The target was a UspA domain-containing protein from Haloarculaceae: MLSRLVHSYMTILVAVANDAVSEEVLDTAVKLGEAFDAELYVVHLLDDHLADAEAKRVRDMLRDRLADETVVATVALEHVGRSNAREGTRIGQELLEVAADVDITHIVMGHEPKGLRGRLASGDAAFSVVDAASVPVTIVPNTGA

The starting design was a 73-residue minibinder: MKEFFKVKDEGKEIYVEEFWYFDSDDLLIVFVVGEGEPNIMLAFSKKLAEEKRDEVIEFIKRYIEAVKKILKR

Backbone model:
Amino acid sequence: MLSRLVHSYMTILVAVANDAVSEEVLDTAVKLGEAFDAELYVVHLLDDHLADAEAKRVRDMLRDRLADETVVATVALEHVGRSNAREGTRIGQELLEVAADVDITHIVMGHEPKGLRGRLASGDAAFSVVDAASVPVTIVPNTGA
Amino acid sequence: MKEFFKVKDEGKEIYVEEFWYFDSDDLLIVFVVGEGEPNIMLAFSKKLAEEKRDEVIEFIKRYIEAVKKILKR
Repeated sequence: MLSRLVHSYMTILVAVANDAVSEEVLDTAVKLGEAFDAELYVVHLLDDHLADAEAKRVRDMLRDRLADETVVATVALEHVGRSNAREGTRIGQELLEVAADVDITHIVMGHEPKGLRGRLASGDAAFSVVDAASVPVTIVPNTGA
Repeated sequence: MKEFFKVKDEGKEIYVEEFWYFDSDDLLIVFVVGEGEPNIMLAFSKKLAEEKRDEVIEFIKRYIEAVKKILKR
């Protein structure tokens, strides 16, 4: 019996925001990919005002960062849809759409620590993803604090 | 509904503190505690945790074994 939670082929969706790449997120994703013998699908999320050249620069930087790793990694660019929702909700919705399209079995994403009460709050991308996900989600604290 | 896993690995302790945490009944969160901070969180929706409890528990066990390999470096 195959289940999304126990799967012979694993693909890990790794969400990378537009800012400076969080090495903690990438390092955790690579190590989990190695441990689970899984492939990585790394997504750099774009908002509407990013220039094409900047998006390609980040994609190429991510590909270079992952080139020497033993895990197989694909790096993709995805646009965050427009809506009246908060940024975190929009990001989470896009990640869930990608996860459905790519047959993802595990999601890895970052989260800025906001103290105990604010760890996973409504409106955060991580909360939106976990709340609706049909797969496990690994949440890595960003050390930008 | 709280469960607590504690794992010991070769002179280091890896703790999975499962306060199965239903803040507003939304999520199940498993804190993966290594030697020091910050902590990685393994999270599941409440729906997934309730509907597929045995599979979630099995995934958590497998995840802990994977984290052991990560921490050994």

The site combined a target strand, V137 to V140, with neighbouring helices and loops. The binder's third strand paired with it through backbone hydrogen bonds, from M41 to target I139 and from A43 to target V137. The binder's second helix laid F59 and Y63 against a patch formed by target L32, F36, H106 and P136, while binder L27 met the target helix bearing F127 and V130. All structures and changes in binding described here were computed, and none was confirmed by measurement.

The first variant combined I29V, A43G and A66I and was predicted to be neutral, leaving the starting design as the incumbent, the best so far. In the second helix, I66 added target A35 to an existing contact with target F36. In the strands, V29 lost a faint contact with target L120, and G43 lost its packing against target V130. These gains and losses may have cancelled, or each may have mattered little.

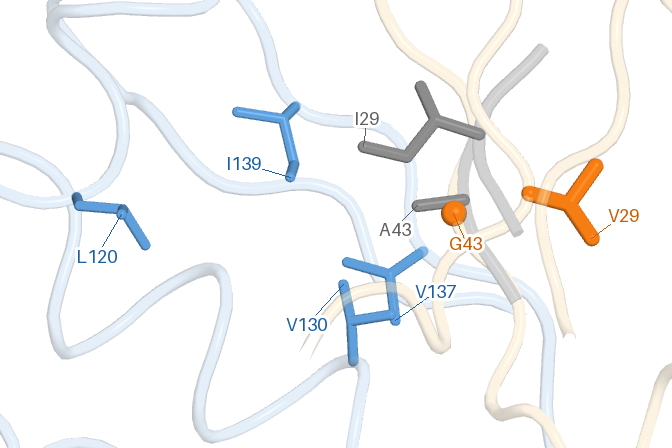
A43G and I29V near target L120, V130, V137 and I139, with old side chains gray, new ones orange and target residues blue. In every panel, a dashed line is a polar contact in that particular model; the text counts only contacts that most of the models share.

N39R, in the third strand, ranked about level with the incumbent and was set aside. Asparagine and arginine both only grazed target P141, so the added length and charge found no new partner.

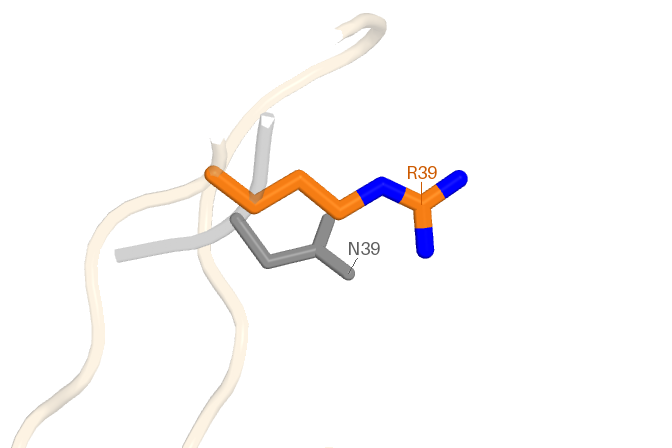
N39R, with no target residue close enough to be drawn.

With Y21M, P38L and I40L, the modelled interaction got stronger, and this variant became the incumbent. In the third strand, L40 settled against target T28 and T138, which isoleucine had only brushed. Neither M21 nor L38 held a steady target contact, but binder F59 gained target M10, and binder K69 met target A35 and hydrogen-bonded to its backbone. Leucine's different branching may have fitted better, and removing proline may have relaxed the strand, though no mutation was tested alone.

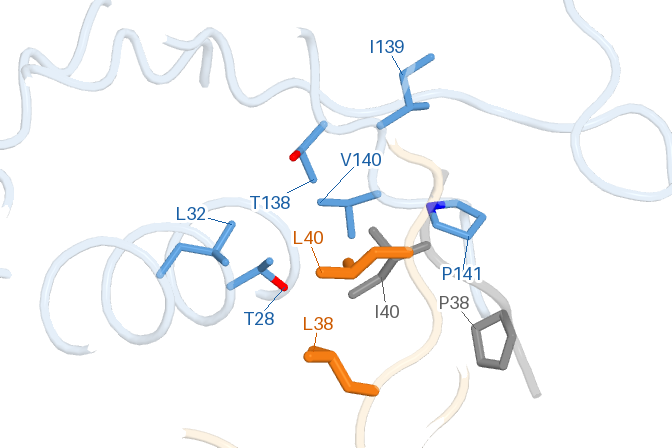
I40L and P38L near target T28, T138, V140 and P141.

F31P, K52L and E58D together were predicted to be neutral and were not kept. Position 31 had no lasting target contact either way. The loop mutation K52L gave up target L2, and the shorter D58 no longer reached target V6, suggesting that these contacts near the target's N-terminus contributed little.

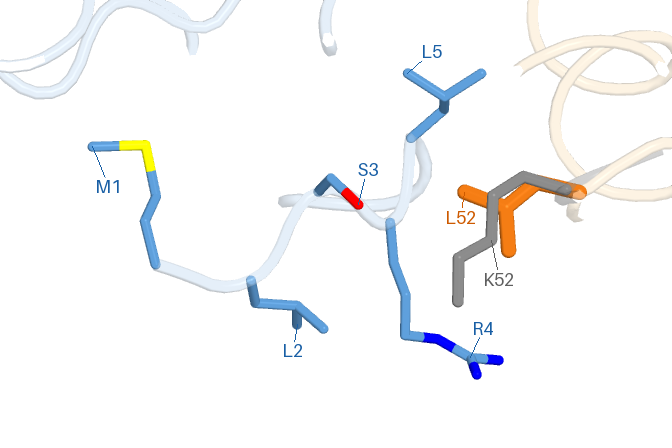
K52L beside target residues M1 to L5.

A variant carrying M21R, G34K and A43G left the ranking essentially unchanged, and the incumbent stayed. Neither new positive charge engaged the target, and glycine again lost target V130. Elsewhere, binder E37 formed a salt bridge with target K31 while binder L40 left target T28, a rearrangement without evident net benefit.

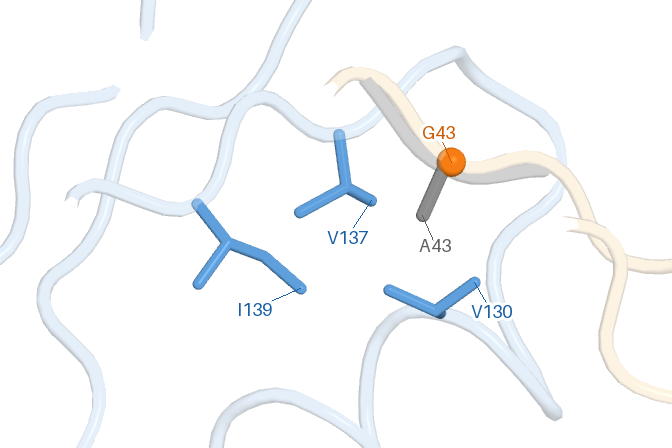
A43G with target V130, V137 and I139.

L27F, in the second strand, was expected to leave affinity about the same and was not adopted. Leucine had rested on target V130, and the larger ring also reached target F127 and D131. Binder S45, however, lost its hydrogen bond to the backbone of target A133. Covering more surface did not in itself raise the ranking.

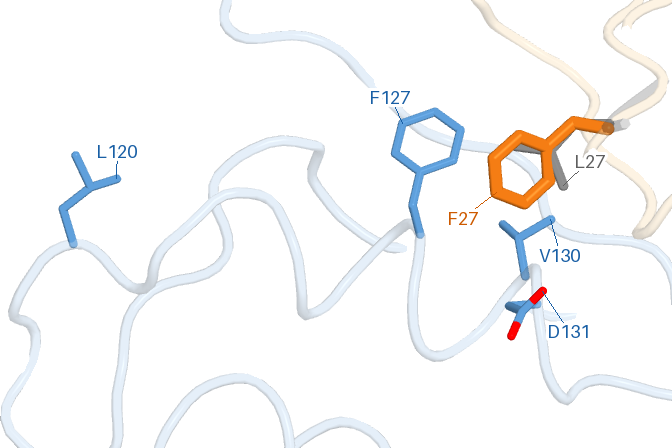
L27F among target L120, F127, V130 and D131.

The combination of L48I, R62Q and I70L ranked alongside the incumbent without replacing it. In the first helix, I48 kept target S134 and exchanged target V135 for L5. In the second, Q62 lost arginine's hydrogen bond to the backbone of target H7, while L70 preserved the packing against target K31 and L32. Both aliphatic positions seemed tolerant of a change in branching.

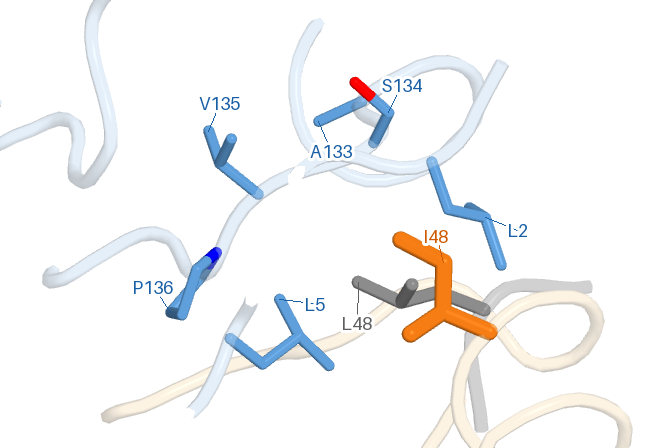
L48I near target L5, S134, V135 and P136.

On its own, A43G was predicted to be neutral, so alanine stayed. Removing the methyl group ended the contact with target V130 but spared the backbone hydrogen bond to target V137. Strand pairing uses main-chain atoms, which probably explains the tolerance.

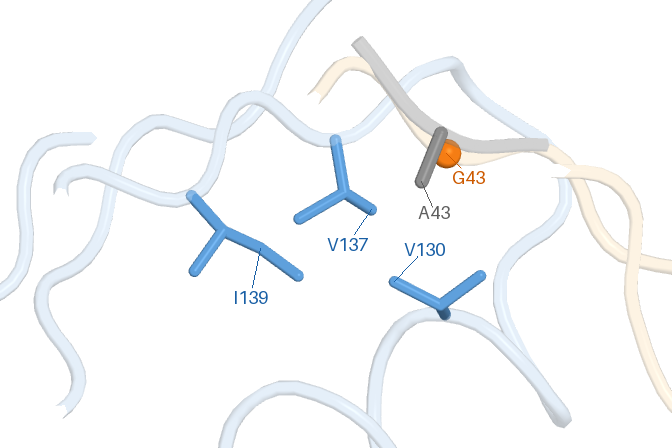
The single mutation A43G beside target V130, V137 and I139.

F59L, R62T and Y63V, all in the second helix, made the modelled interaction much weaker and were discarded. Y63 had lain against target L32, F36 and H106 and hydrogen-bonded to target T138, whereas valine only skimmed the first two. L59 kept target F36 and P136 but lost M10 and H106, and T62 traded the bond to target H7 for packing on target A35 and F36. The binder also shifted on the target. The smaller side chains probably could not fill the space left by the aromatic rings, although the cost cannot be assigned to one mutation.

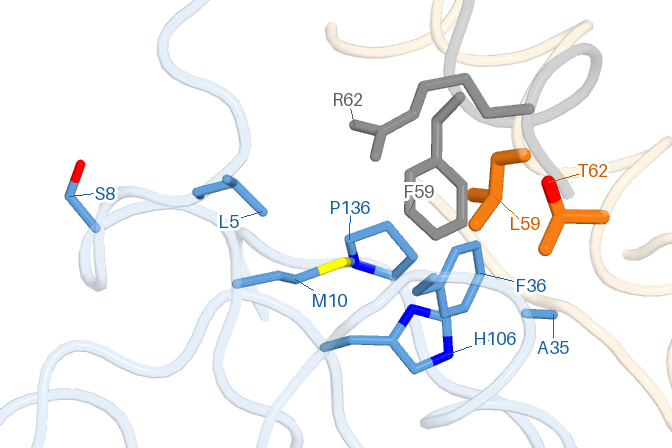
F59L and R62T near target M10, A35, F36, H106 and P136.

Little change in affinity was expected from M21Q, K52M and I70V, and the incumbent was retained. Position 21 remained off the interface, and M52 lost target L2 and merely grazed L5. The shorter V70 held target K31 but not L32, so a little packing near the helix end appeared dispensable.

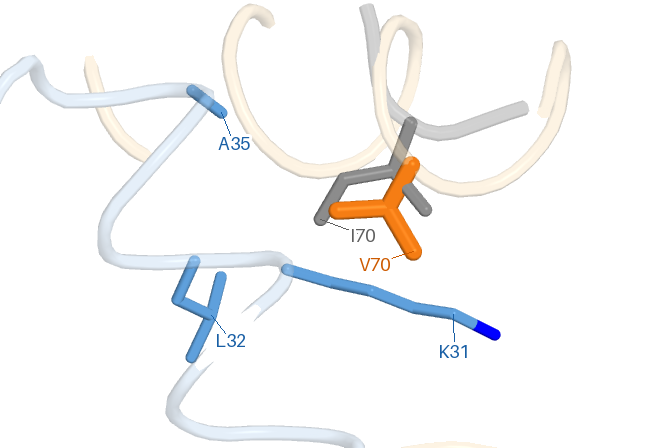
I70V with target K31, L32 and A35.

D23N was predicted to be neutral and was not carried forward. It removed a negative charge from the first strand, where neither side chain made a persistent contact with the target.

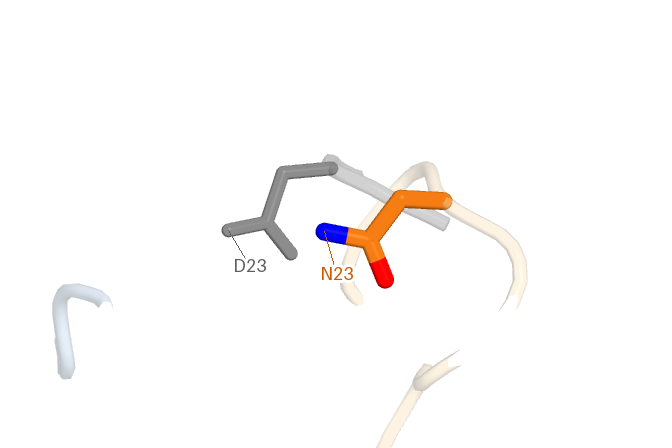
D23N, with the old binder laid onto the new pose and no target residue near enough to draw.

The variant with L48I, E55G and Y63I ranked far lower and was dropped. Its position on the target could not be modelled reliably, so only the old contacts offer clues. L48I had been tolerated in another combination, which points toward the other mutations. E55 had touched target L5 and V6, and glycine tends to destabilize helices. Isoleucine at 63 lacked both the ring that met target F36 and the hydroxyl suited to bonding with target T138.

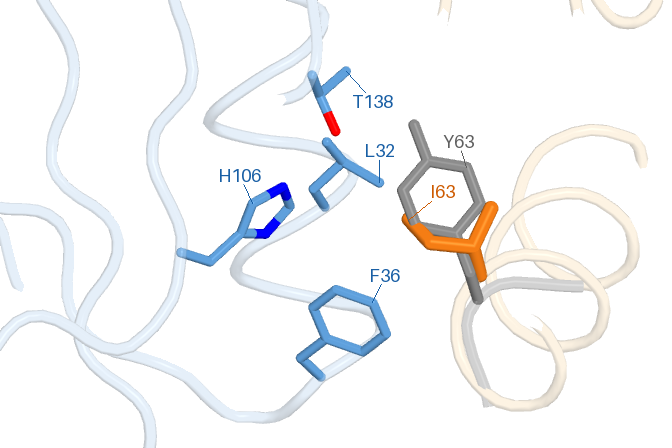
Y63I with target L32, F36, H106 and T138.

F44L, in the third strand, was expected to reduce affinity, so phenylalanine stayed. Its ring had rested against target P136, which leucine scarcely reached, and binder S45 also lost its bond to target A133. Aromatic faces pack well against proline, and this single mutation suggests that the pairing mattered here.

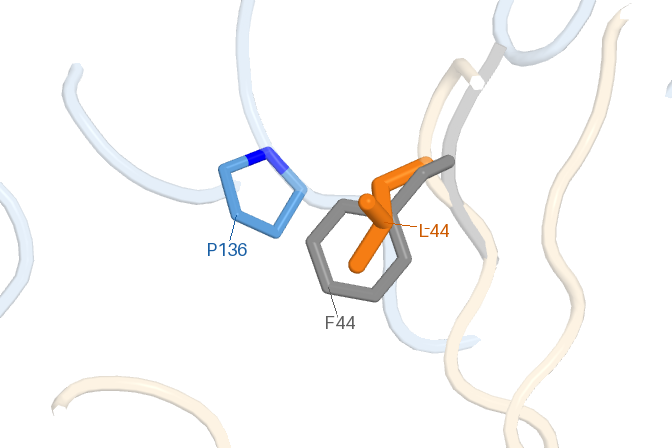
F44L beside target P136.

With M41Q, the modelled interaction was about as strong as before, and the incumbent stood. Glutamine kept the backbone hydrogen bond to target I139 but lost methionine's packing against it. As at position 43, the main chain seemed to matter most. The bond from binder S45 to target A133 vanished here too, making its loss an unlikely explanation for the F44L result.

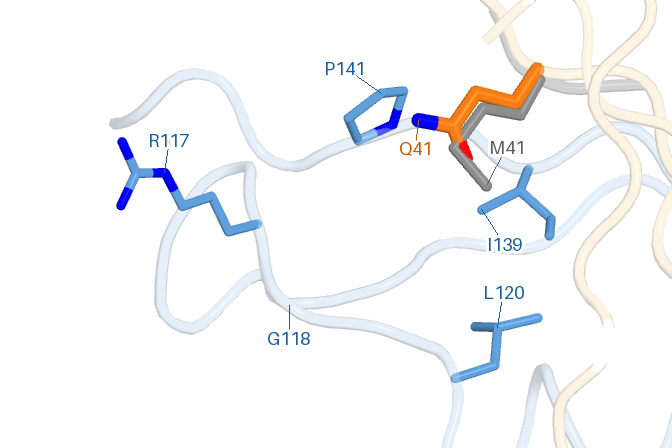
M41Q near target R117, L120, I139 and P141.

Together, L40R, L42I and K52R were predicted to be strongly deleterious and were rejected. R40 hydrogen-bonded to target T28 and touched V140, replacing leucine's packing on target T28 and T138. I42 gained firmer contact with target P136 and T138, and R52 moved from target L2 to L5. Meanwhile, binder F59 lost target M10, and binder Y63 lost target F36. A long, charged residue at 40 or altered branching at 42 may have disturbed this aromatic packing.

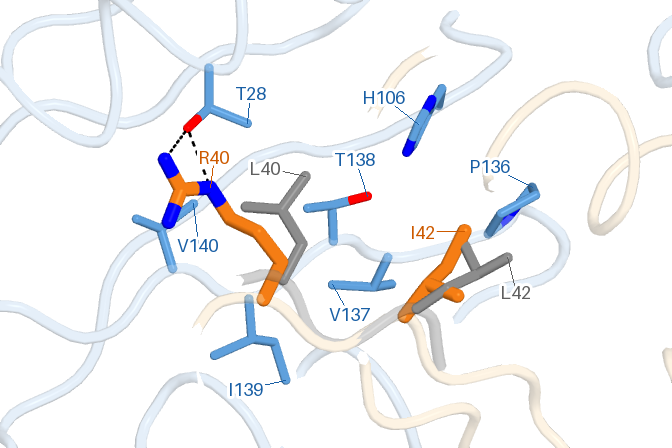
L40R and L42I near target T28, P136, T138 and V140.

N39R, now tried in the design carrying Y21M, P38L and I40L, ranked higher and became the incumbent. Arginine still only brushed target P141. Neighbouring binder L38 came to rest on that proline, while binder L40 lost target T138 and binder K69 lost target A35. These contacts do not clearly explain the gain. Since N39R had been predicted to be neutral beside the original P38 and I40, its effect may depend on its neighbours.

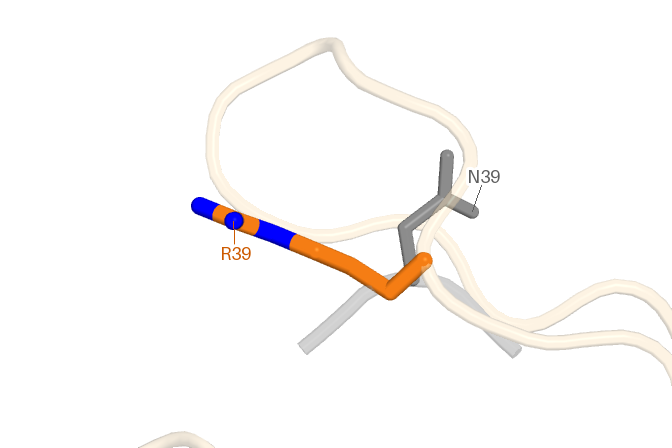
N39R, shown without target residues because none lay close enough.

L40Y, A43Q and E55T were expected to reduce affinity greatly, and the incumbent was kept. Y40 retained target T28 but lost V140, and T55 lost target L5. Q43 preserved alanine's contacts and added target I139. Larger side chains may have crowded the paired strands, or threonine may have weakened the second helix, but the variant did not separate these possibilities.

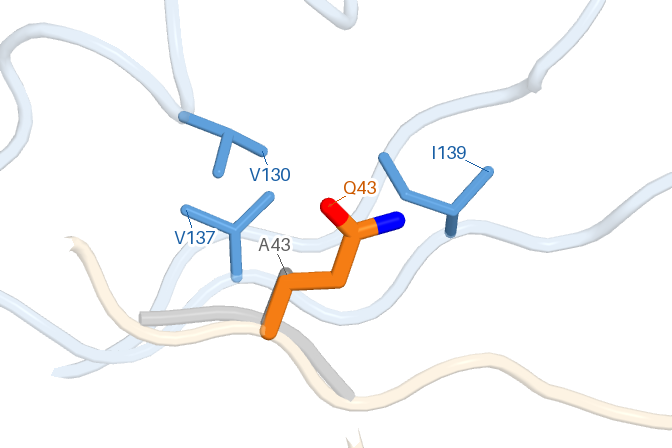
A43Q with target V130, V137 and I139.

The best design overall carried Y21M, P38L, N39R and I40L, ranked far higher than the start, and had a confidently predicted interface: MKEFFKVKDEGKEIYVEEFWMFDSDDLLIVFVVGEGELRLMLAFSKKLAEEKRDEVIEFIKRYIEAVKKILKR

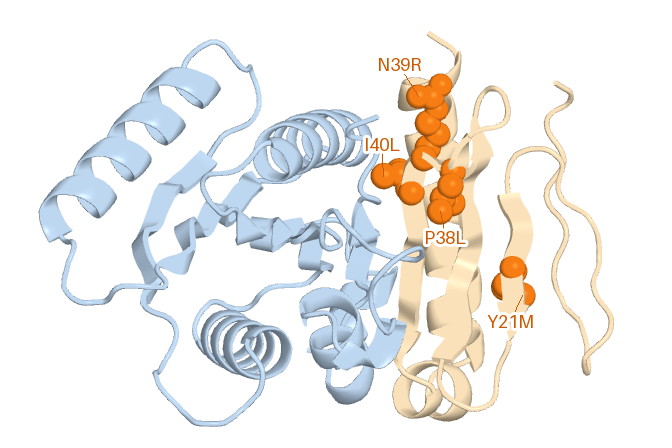
The final complex, with the target pale blue, the binder pale orange and side chains that differ from the start as orange spheres.

For this target, the predictions favored a binder strand paired with target V137 and I139 through the backbone at positions 43 and 41. Methionine or glutamine served at 41, and alanine or glycine at 43. Along that strand, they favored an aromatic F44 against target P136, leucine at 40 against target T28 and V140, and L38 with R39 near target P141. On the second helix, they favored keeping aromatic F59 and Y63 over target F36 and H106, with the tyrosine bonded to target T138. Binder positions 27, 48 and 70 accepted other hydrophobic side chains.

The clearest change to avoid was F44L, whose predicted cost appeared in isolation. The predictions also disfavored variants that replaced the helix aromatics with smaller aliphatic residues, put arginine or tyrosine at 40, put glutamine at 43, or exchanged E55 for a poor helix former. Those mutations came only in combinations, so their individual costs remained uncertain.